Q: What chemical problem does this site pose for a binder?

A: The target, a beta-lactamase-inhibitor-like PepSY-like domain-containing protein from Bacteroidota, presents hydrophobic side chains among charged groups and exposed backbone. A binder has to cover the greasy parts while giving buried polar groups new partners. All structures and outcomes here come from computation, and none from experiment.

Q: The target sequence is: MKQSTAVINLHRVKRFFLVSSFMLVIASSSAWASGEPKISKAVKESFNKEFMGAKLLEWSEEAGFLKATFILGDHRTQAFFKEDGQLQGSIRTLFYNQLPLAVMTAVDKRFSNAEILDVNEINNSLGTAYTITLEAKHKKYRLRLGANGNINDIERLKK

The starting design, a 91-residue minibinder, is: SKVMKLLKKLLKLLEKKDPDKEEVKKLKKEVKEEMKNSPNYIMYKHLFNDVRYFRRQNKKNPPEEYPYTLRQLKRIFEAASEEDEEEEFEE

Backbone model:
Amino acid sequence: MKQSTAVINLHRVKRFFLVSSFMLVIASSSAWASGEPKISKAVKESFNKEFMGAKLLEWSEEAGFLKATFILGDHRTQAFFKEDGQLQGSIRTLFYNQLPLAVMTAVDKRFSNAEILDVNEINNSLGTAYTITLEAKHKKYRLRLGANGNINDIERLKK
Amino acid sequence: SKVMKLLKKLLKLLEKKDPDKEEVKKLKKEVKEEMKNSPNYIMYKHLFNDVRYFRRQNKKNPPEEYPYTLRQLKRIFEAASEEDEEEEFEE
Repeated sequence: MKQSTAVINLHRVKRFFLVSSFMLVIASSSAWASGEPKISKAVKESFNKEFMGAKLLEWSEEAGFLKATFILGDHRTQAFFKEDGQLQGSIRTLFYNQLPLAVMTAVDKRFSNAEILDVNEINNSLGTAYTITLEAKHKKYRLRLGANGNINDIERLKK
Repeated sequence: SKVMKLLKKLLKLLEKKDPDKEEVKKLKKEVKEEMKNSPNYIMYKHLFNDVRYFRRQNKKNPPEEYPYTLRQLKRIFEAASEEDEEEEFEE
């Protein structure tokens, strides 16, 4: 409920600034089609070095990072870079059968009759972790696990 | 094995853009019934989950346009088929 009050105040501030932009809307409507971020040479070189053989699908921005979305080894993968080319981490999709045995065992034990909705492998400076979205008894959960099968977090996704 | 044949049949059916819903329902029931008492139940359960995951992806990205998911799953099935045959010999 506190968030509703903040939203109302924000709308009043936005109205205050609308008057001067009427003339620009007509002139710039086609210019807004260029939403792809500018990718520096350093980032392109880092991508090509780290993910040799990848089939690039797109570049985008997310949470202040440059994100490459690509196919490597038939896995859909996303890699996150700083503007200077420093690789921060990557996420690739997996089938459940591609998880480490310890991870599958832990999930099977905790959620014995779940439908697996999504599986991701996350790699960063902290190592390798896994996230699994599943549905059990009509409730959706997101789990985060280490490669050893320790469940580090369980979040219920639906109210 | 019978369960592996049913799982492969289910995968083949779900590769289609608009598979017969009643045939899918019937095959899912047959898979569940046959795998319940199998010594390979865990392997079959995991394959069944992966086929369902594949189906959700295939609805949005059919294999003709996005072949990567199906290729991965077929390799998983190939490995599982070899393991399934080895267990039959070890009886």

What does glutamine in place of Ile76 do?

A: Ile76, on the binder's fourth helix, rests against the target's Phe95, Asn97 and Gln98. Predicted affinity falls. Glutamine hydrogen-bonds to Asn97 but gives up the packing, and the binder's His46 and Asp50 each lose a bond to Asn97. Nonpolar cover probably suits this spot better.

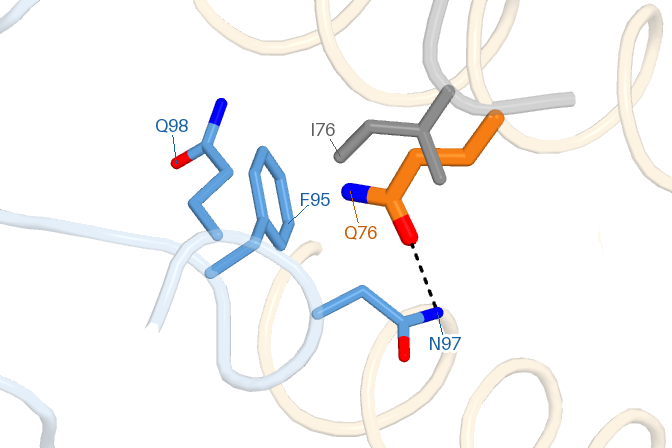
Glutamine in place of Ile76 near target Phe95, Asn97 and Gln98, with the old side chain gray, the new one orange and target residues blue. Throughout, dashed lines are the polar contacts of just the one model drawn; only those that persist from model to model count as bonds in the text.

Q: And valine in place of Asp50?

A: Asp50, on the third helix, lies against target Phe95 and hydrogen-bonds to Asn97 and to the backbone of Tyr96 and Asn97. The predicted effect is strongly negative. No reliable binding arrangement emerges, plausibly because valine cannot accept those bonds.

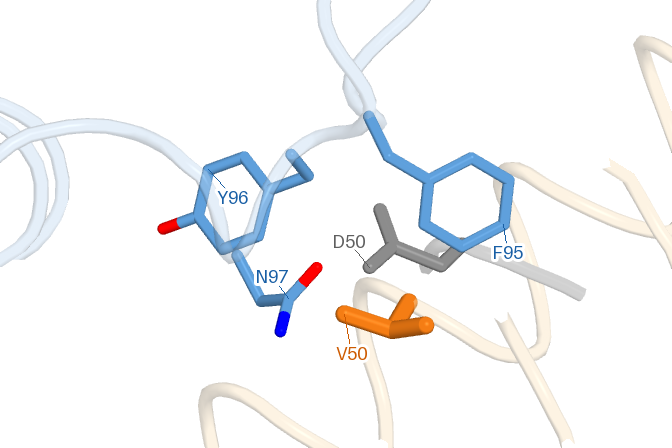
Valine in place of Asp50, with target Phe95, Tyr96 and Asn97.

Q: What about phenylalanine in place of Arg56?

A: This third-helix arginine forms a salt bridge with target Glu115, bonds to the backbone of Ile116 and Leu117, and leans on Leu117. The variant ranks far lower. Its placement is uncertain, but a rigid ring may fit poorly where a flexible chain lay.

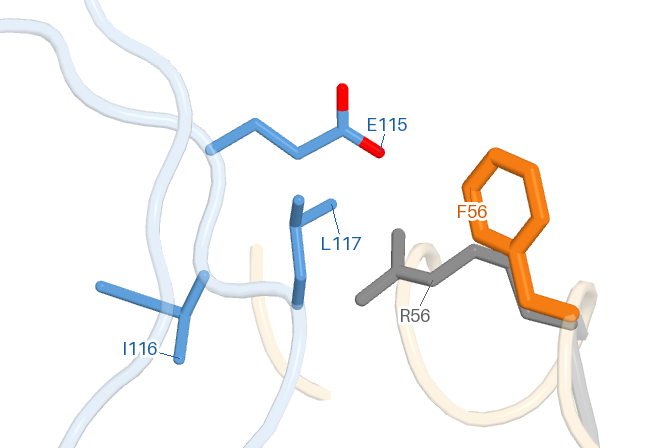
Phenylalanine in place of Arg56, overlaid on the parent's pose, with target Glu115, Ile116 and Leu117.

Q: How do threonine in place of Ile42 and proline in place of Arg52 fare together?

A: Both sit on the third helix, where Ile42 grazes target Asp108 and Arg52 pairs with Glu115. Predicted binding is sharply reduced, with no dependable model of the complex. Proline may disrupt the helix as well as removing a salt bridge, though the two substitutions cannot be judged separately.

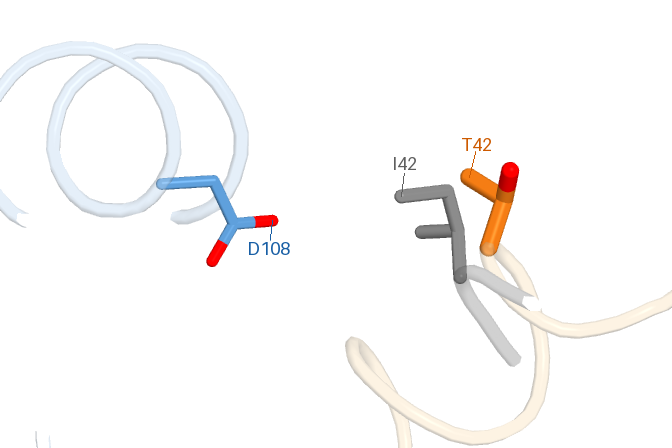
Threonine in place of Ile42, overlaid on the parent's pose, with target Asp108.

Q: What happens with arginine in place of His46?

A: His46, also on the third helix, touches target Tyr96 and hydrogen-bonds to Asp108, while its backbone bonds to Asn97. Predicted affinity rises, and this becomes the parent sequence. Arginine keeps the Tyr96 and Asn97 contacts, reaches Met104 and forms a salt bridge with Asp108. Its length and charge likely outweigh the bond that binder Arg56 loses to the target's Leu117 backbone.

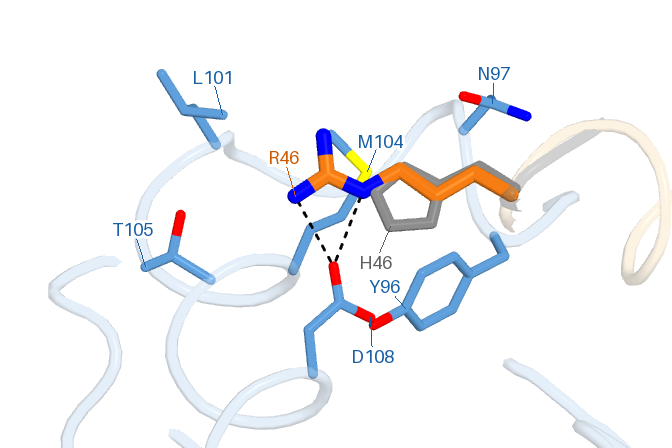
Arginine in place of His46, with target residues including Tyr96, Asn97, Met104 and Asp108.

Q: And glutamate in place of Arg56?

A: Arg56 still meets target Glu115, Leu117 and the Ile116 backbone. The predicted effect is negative. Glutamate makes no lasting contact, perhaps because Glu115 repels it.

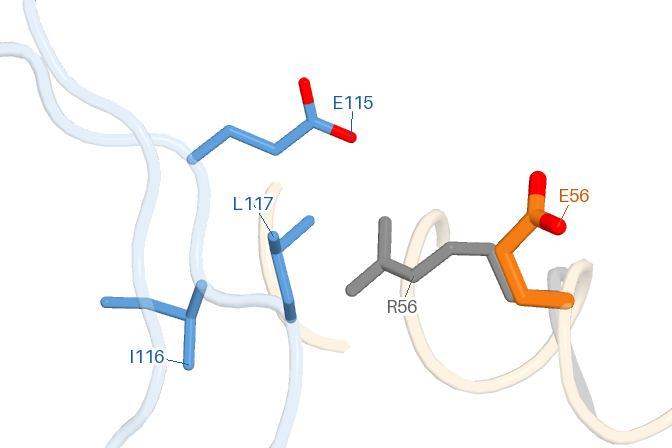
Glutamate in place of Arg56, with target Glu115, Ile116 and Leu117.

Q: What does valine in place of Leu47 do?

A: Leu47, on the third helix, only brushes target Asn97. The variant ranks higher and becomes the parent sequence. Valine is just as peripheral, so its own contacts do not explain this. Elsewhere, binder Tyr53 gains hydrogen bonds to target Asp118 and the backbone of Leu94 and Val119, while binder Asp50, Arg56 and Tyr66 each lose a contact. The helix may settle differently.

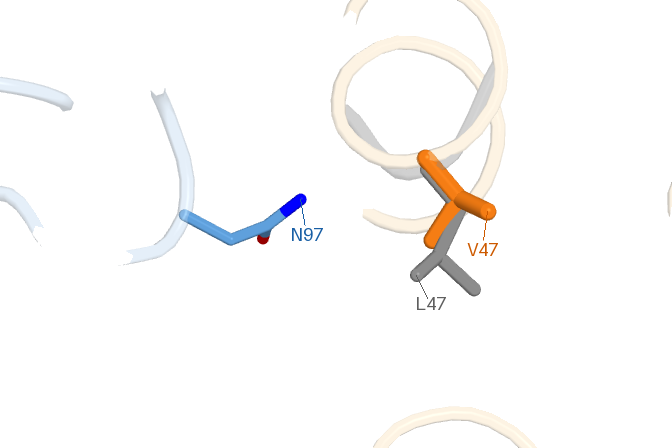
Valine in place of Leu47, with target Asn97.

Q: What about alanine in place of Tyr68?

A: Tyr68, on the fourth helix, hydrogen-bonds to target Lys55 and lies against Ile71 and Asp74. Predicted binding is reduced. Alanine retains only the Asp74 contact, apparently being too short to reach the others.

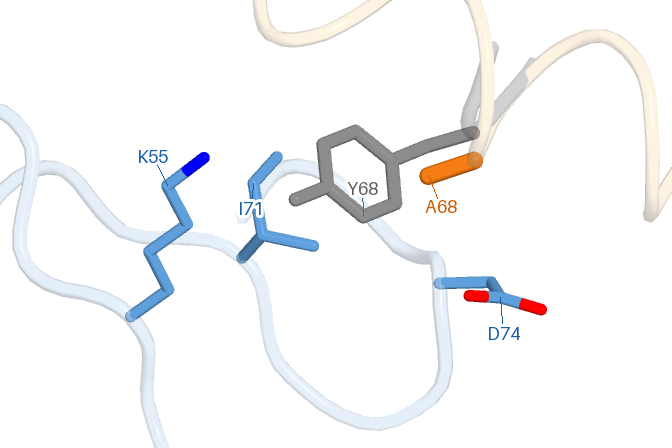
Alanine in place of Tyr68, with target Lys55, Ile71 and Asp74.

Q: How about methionine in place of Asn49 together with leucine in place of Asn61?

A: Asn49, on the third helix, touches target Ile116 and bonds to the backbone of Ala114 and Ile116. Asn61, in a binder loop, scarcely reaches target Arg76. Predicted binding is improved, and both substitutions enter the parent sequence. Methionine trades the hydrogen bonds for packing across Tyr96 and Ile116, leucine settles against Arg76, and binder Tyr53 gains contact with Ile116. Added nonpolar contact is a likely reason, but neither substitution can take the credit alone.

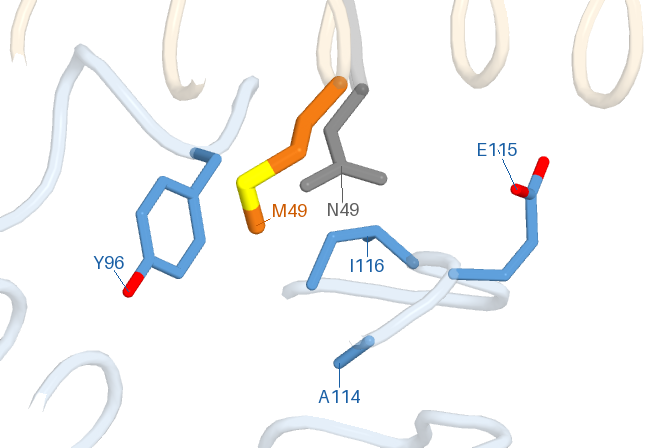
Methionine in place of Asn49, with target Tyr96, Ala114, Glu115 and Ile116.

Q: And methionine in place of Arg56?

A: Here Arg56 pairs with target Glu115 and rests on Leu117. Predicted binding is essentially unchanged, so arginine stays. Methionine only skims Ile116 and Leu117. The salt bridge therefore seems dispensable in this parent sequence, and the earlier losses may owe more to the ring's shape and glutamate's charge.

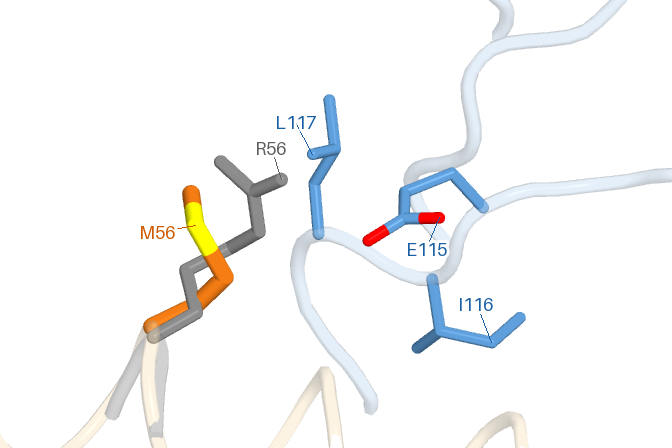
Methionine in place of Arg56, with target Glu115, Ile116 and Leu117.

Q: What does valine in place of Leu61 do?

A: This loop leucine lies against target Arg76. The variant ranks about level, and leucine is kept. Valine holds the same contact, suggesting that either size serves. New contacts, including a salt bridge from binder Lys60 to target Asp118, bring no evident gain.

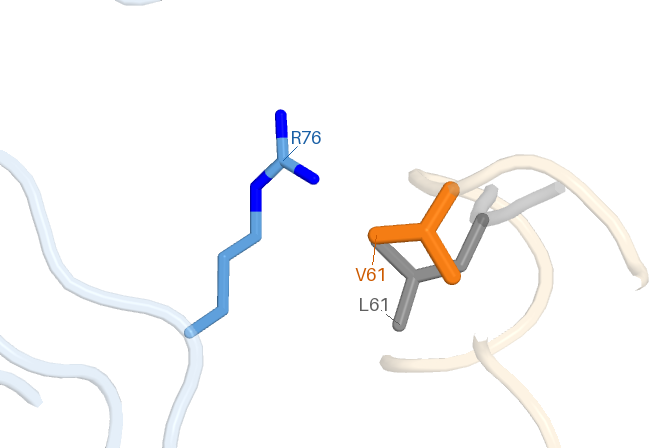
Valine in place of Leu61, with target Arg76.

Q: What about phenylalanine in place of Asp50?

A: Asp50 now nestles against target Phe95, Tyr96 and Asn97, still hydrogen-bonding to the latter two. Predicted affinity falls steeply, and no trustworthy pose is found. With both valine and phenylalanine faring badly, the missing hydrogen bonds look a likelier cause than size.

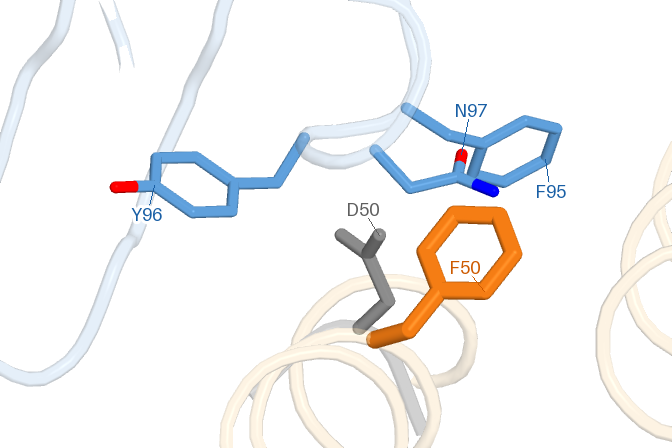
Phenylalanine in place of Asp50, with target Phe95, Tyr96 and Asn97.

Q: And leucine in place of Tyr53?

A: From the third helix, Tyr53 covers target Phe95 and Ile116 through Val119, bonding to Asp118 and the backbone of Leu94 and Val119. This variant ranks lower. Leucine touches only Ile116 and Leu117, and the binder's contacts with target Arg76 and Ile71 also suffer, despite a few new ones elsewhere. The broad ring and its hydroxyl probably both contribute.

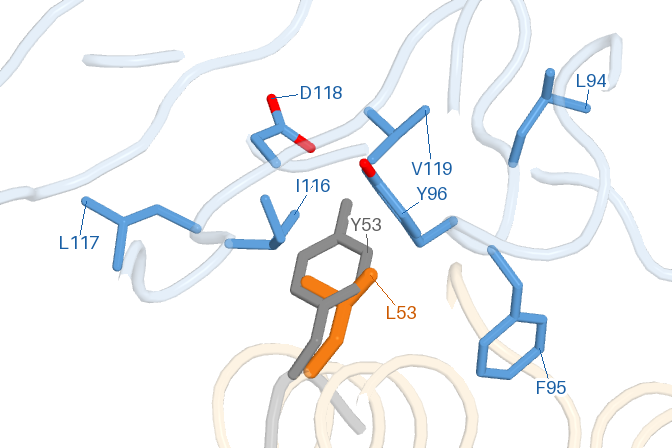
Leucine in place of Tyr53, with target Leu94 through Tyr96 and Ile116 through Val119.

Q: What happens with tryptophan in place of Phe54?

A: Phe54, on the third helix, leans against target Phe95. The predicted effect is neutral, and the parent sequence stands. Tryptophan meets the same residue, so its extra surface apparently finds no new partner.

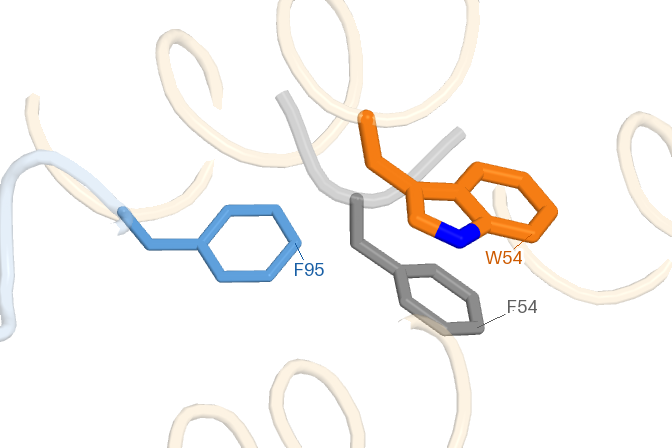
Tryptophan in place of Phe54, with target Phe95.

Q: And tyrosine in place of Phe54?

A: Again, the original ring's partner is target Phe95. Predicted affinity holds about steady, and phenylalanine remains. Tyrosine preserves that contact without adding a hydrogen bond to the target, suggesting that any of these rings will do.

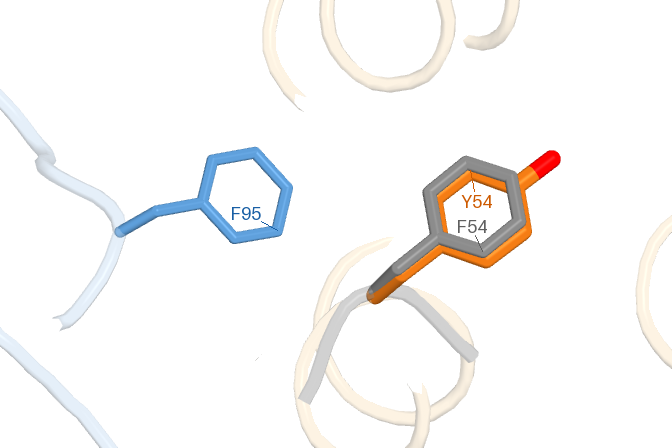
Tyrosine in place of Phe54, with target Phe95.

Q: Which design is best overall?

A: The one carrying Arg46, Val47, Met49 and Leu61. It ranks far higher than the start, and its interface is predicted with confidence.

Its sequence is: SKVMKLLKKLLKLLEKKDPDKEEVKKLKKEVKEEMKNSPNYIMYKRVFMDVRYFRRQNKKLPPEEYPYTLRQLKRIFEAASEEDEEEEFEE

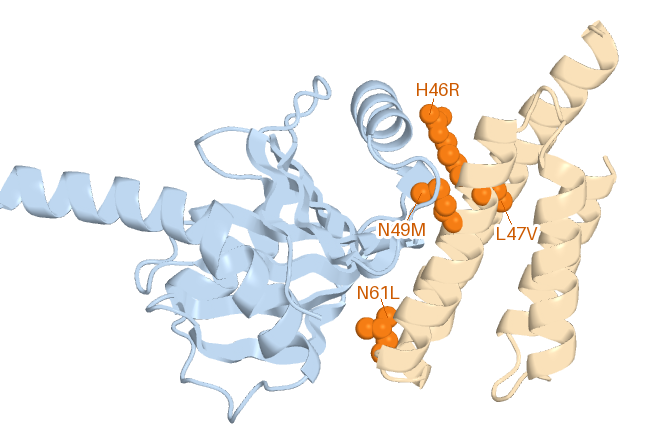
The whole final complex, with the target pale blue, the binder pale orange and the side chains that differ from the start as orange spheres.

Q: What does this target want from a binder?

A: The predictions favor nonpolar cover around target Phe95, anchored by precise polar contacts. On the binder, that means aspartate at 50 for the Tyr96–Asn97 backbone, tyrosine at 53 to span Phe95 and the Ile116–Val119 strand, and arginine at 46 for Asp108. Isoleucine at 76 and tyrosine at 68 extend the packing, and all three aromatic side chains tried at 54 serve.

Methionine at 49 and leucine at 61 are favored as a pair, with valine equally acceptable at 61. Valine at 47 seems to help indirectly, and 56 accepts the long, flexible chain of arginine or methionine.

The predictions argue against hydrophobic residues at 50, phenylalanine or glutamate at 56, smaller side chains at 53 and 68, and glutamine at 76. Proline within the third helix is also suspect, though it appears only alongside another substitution.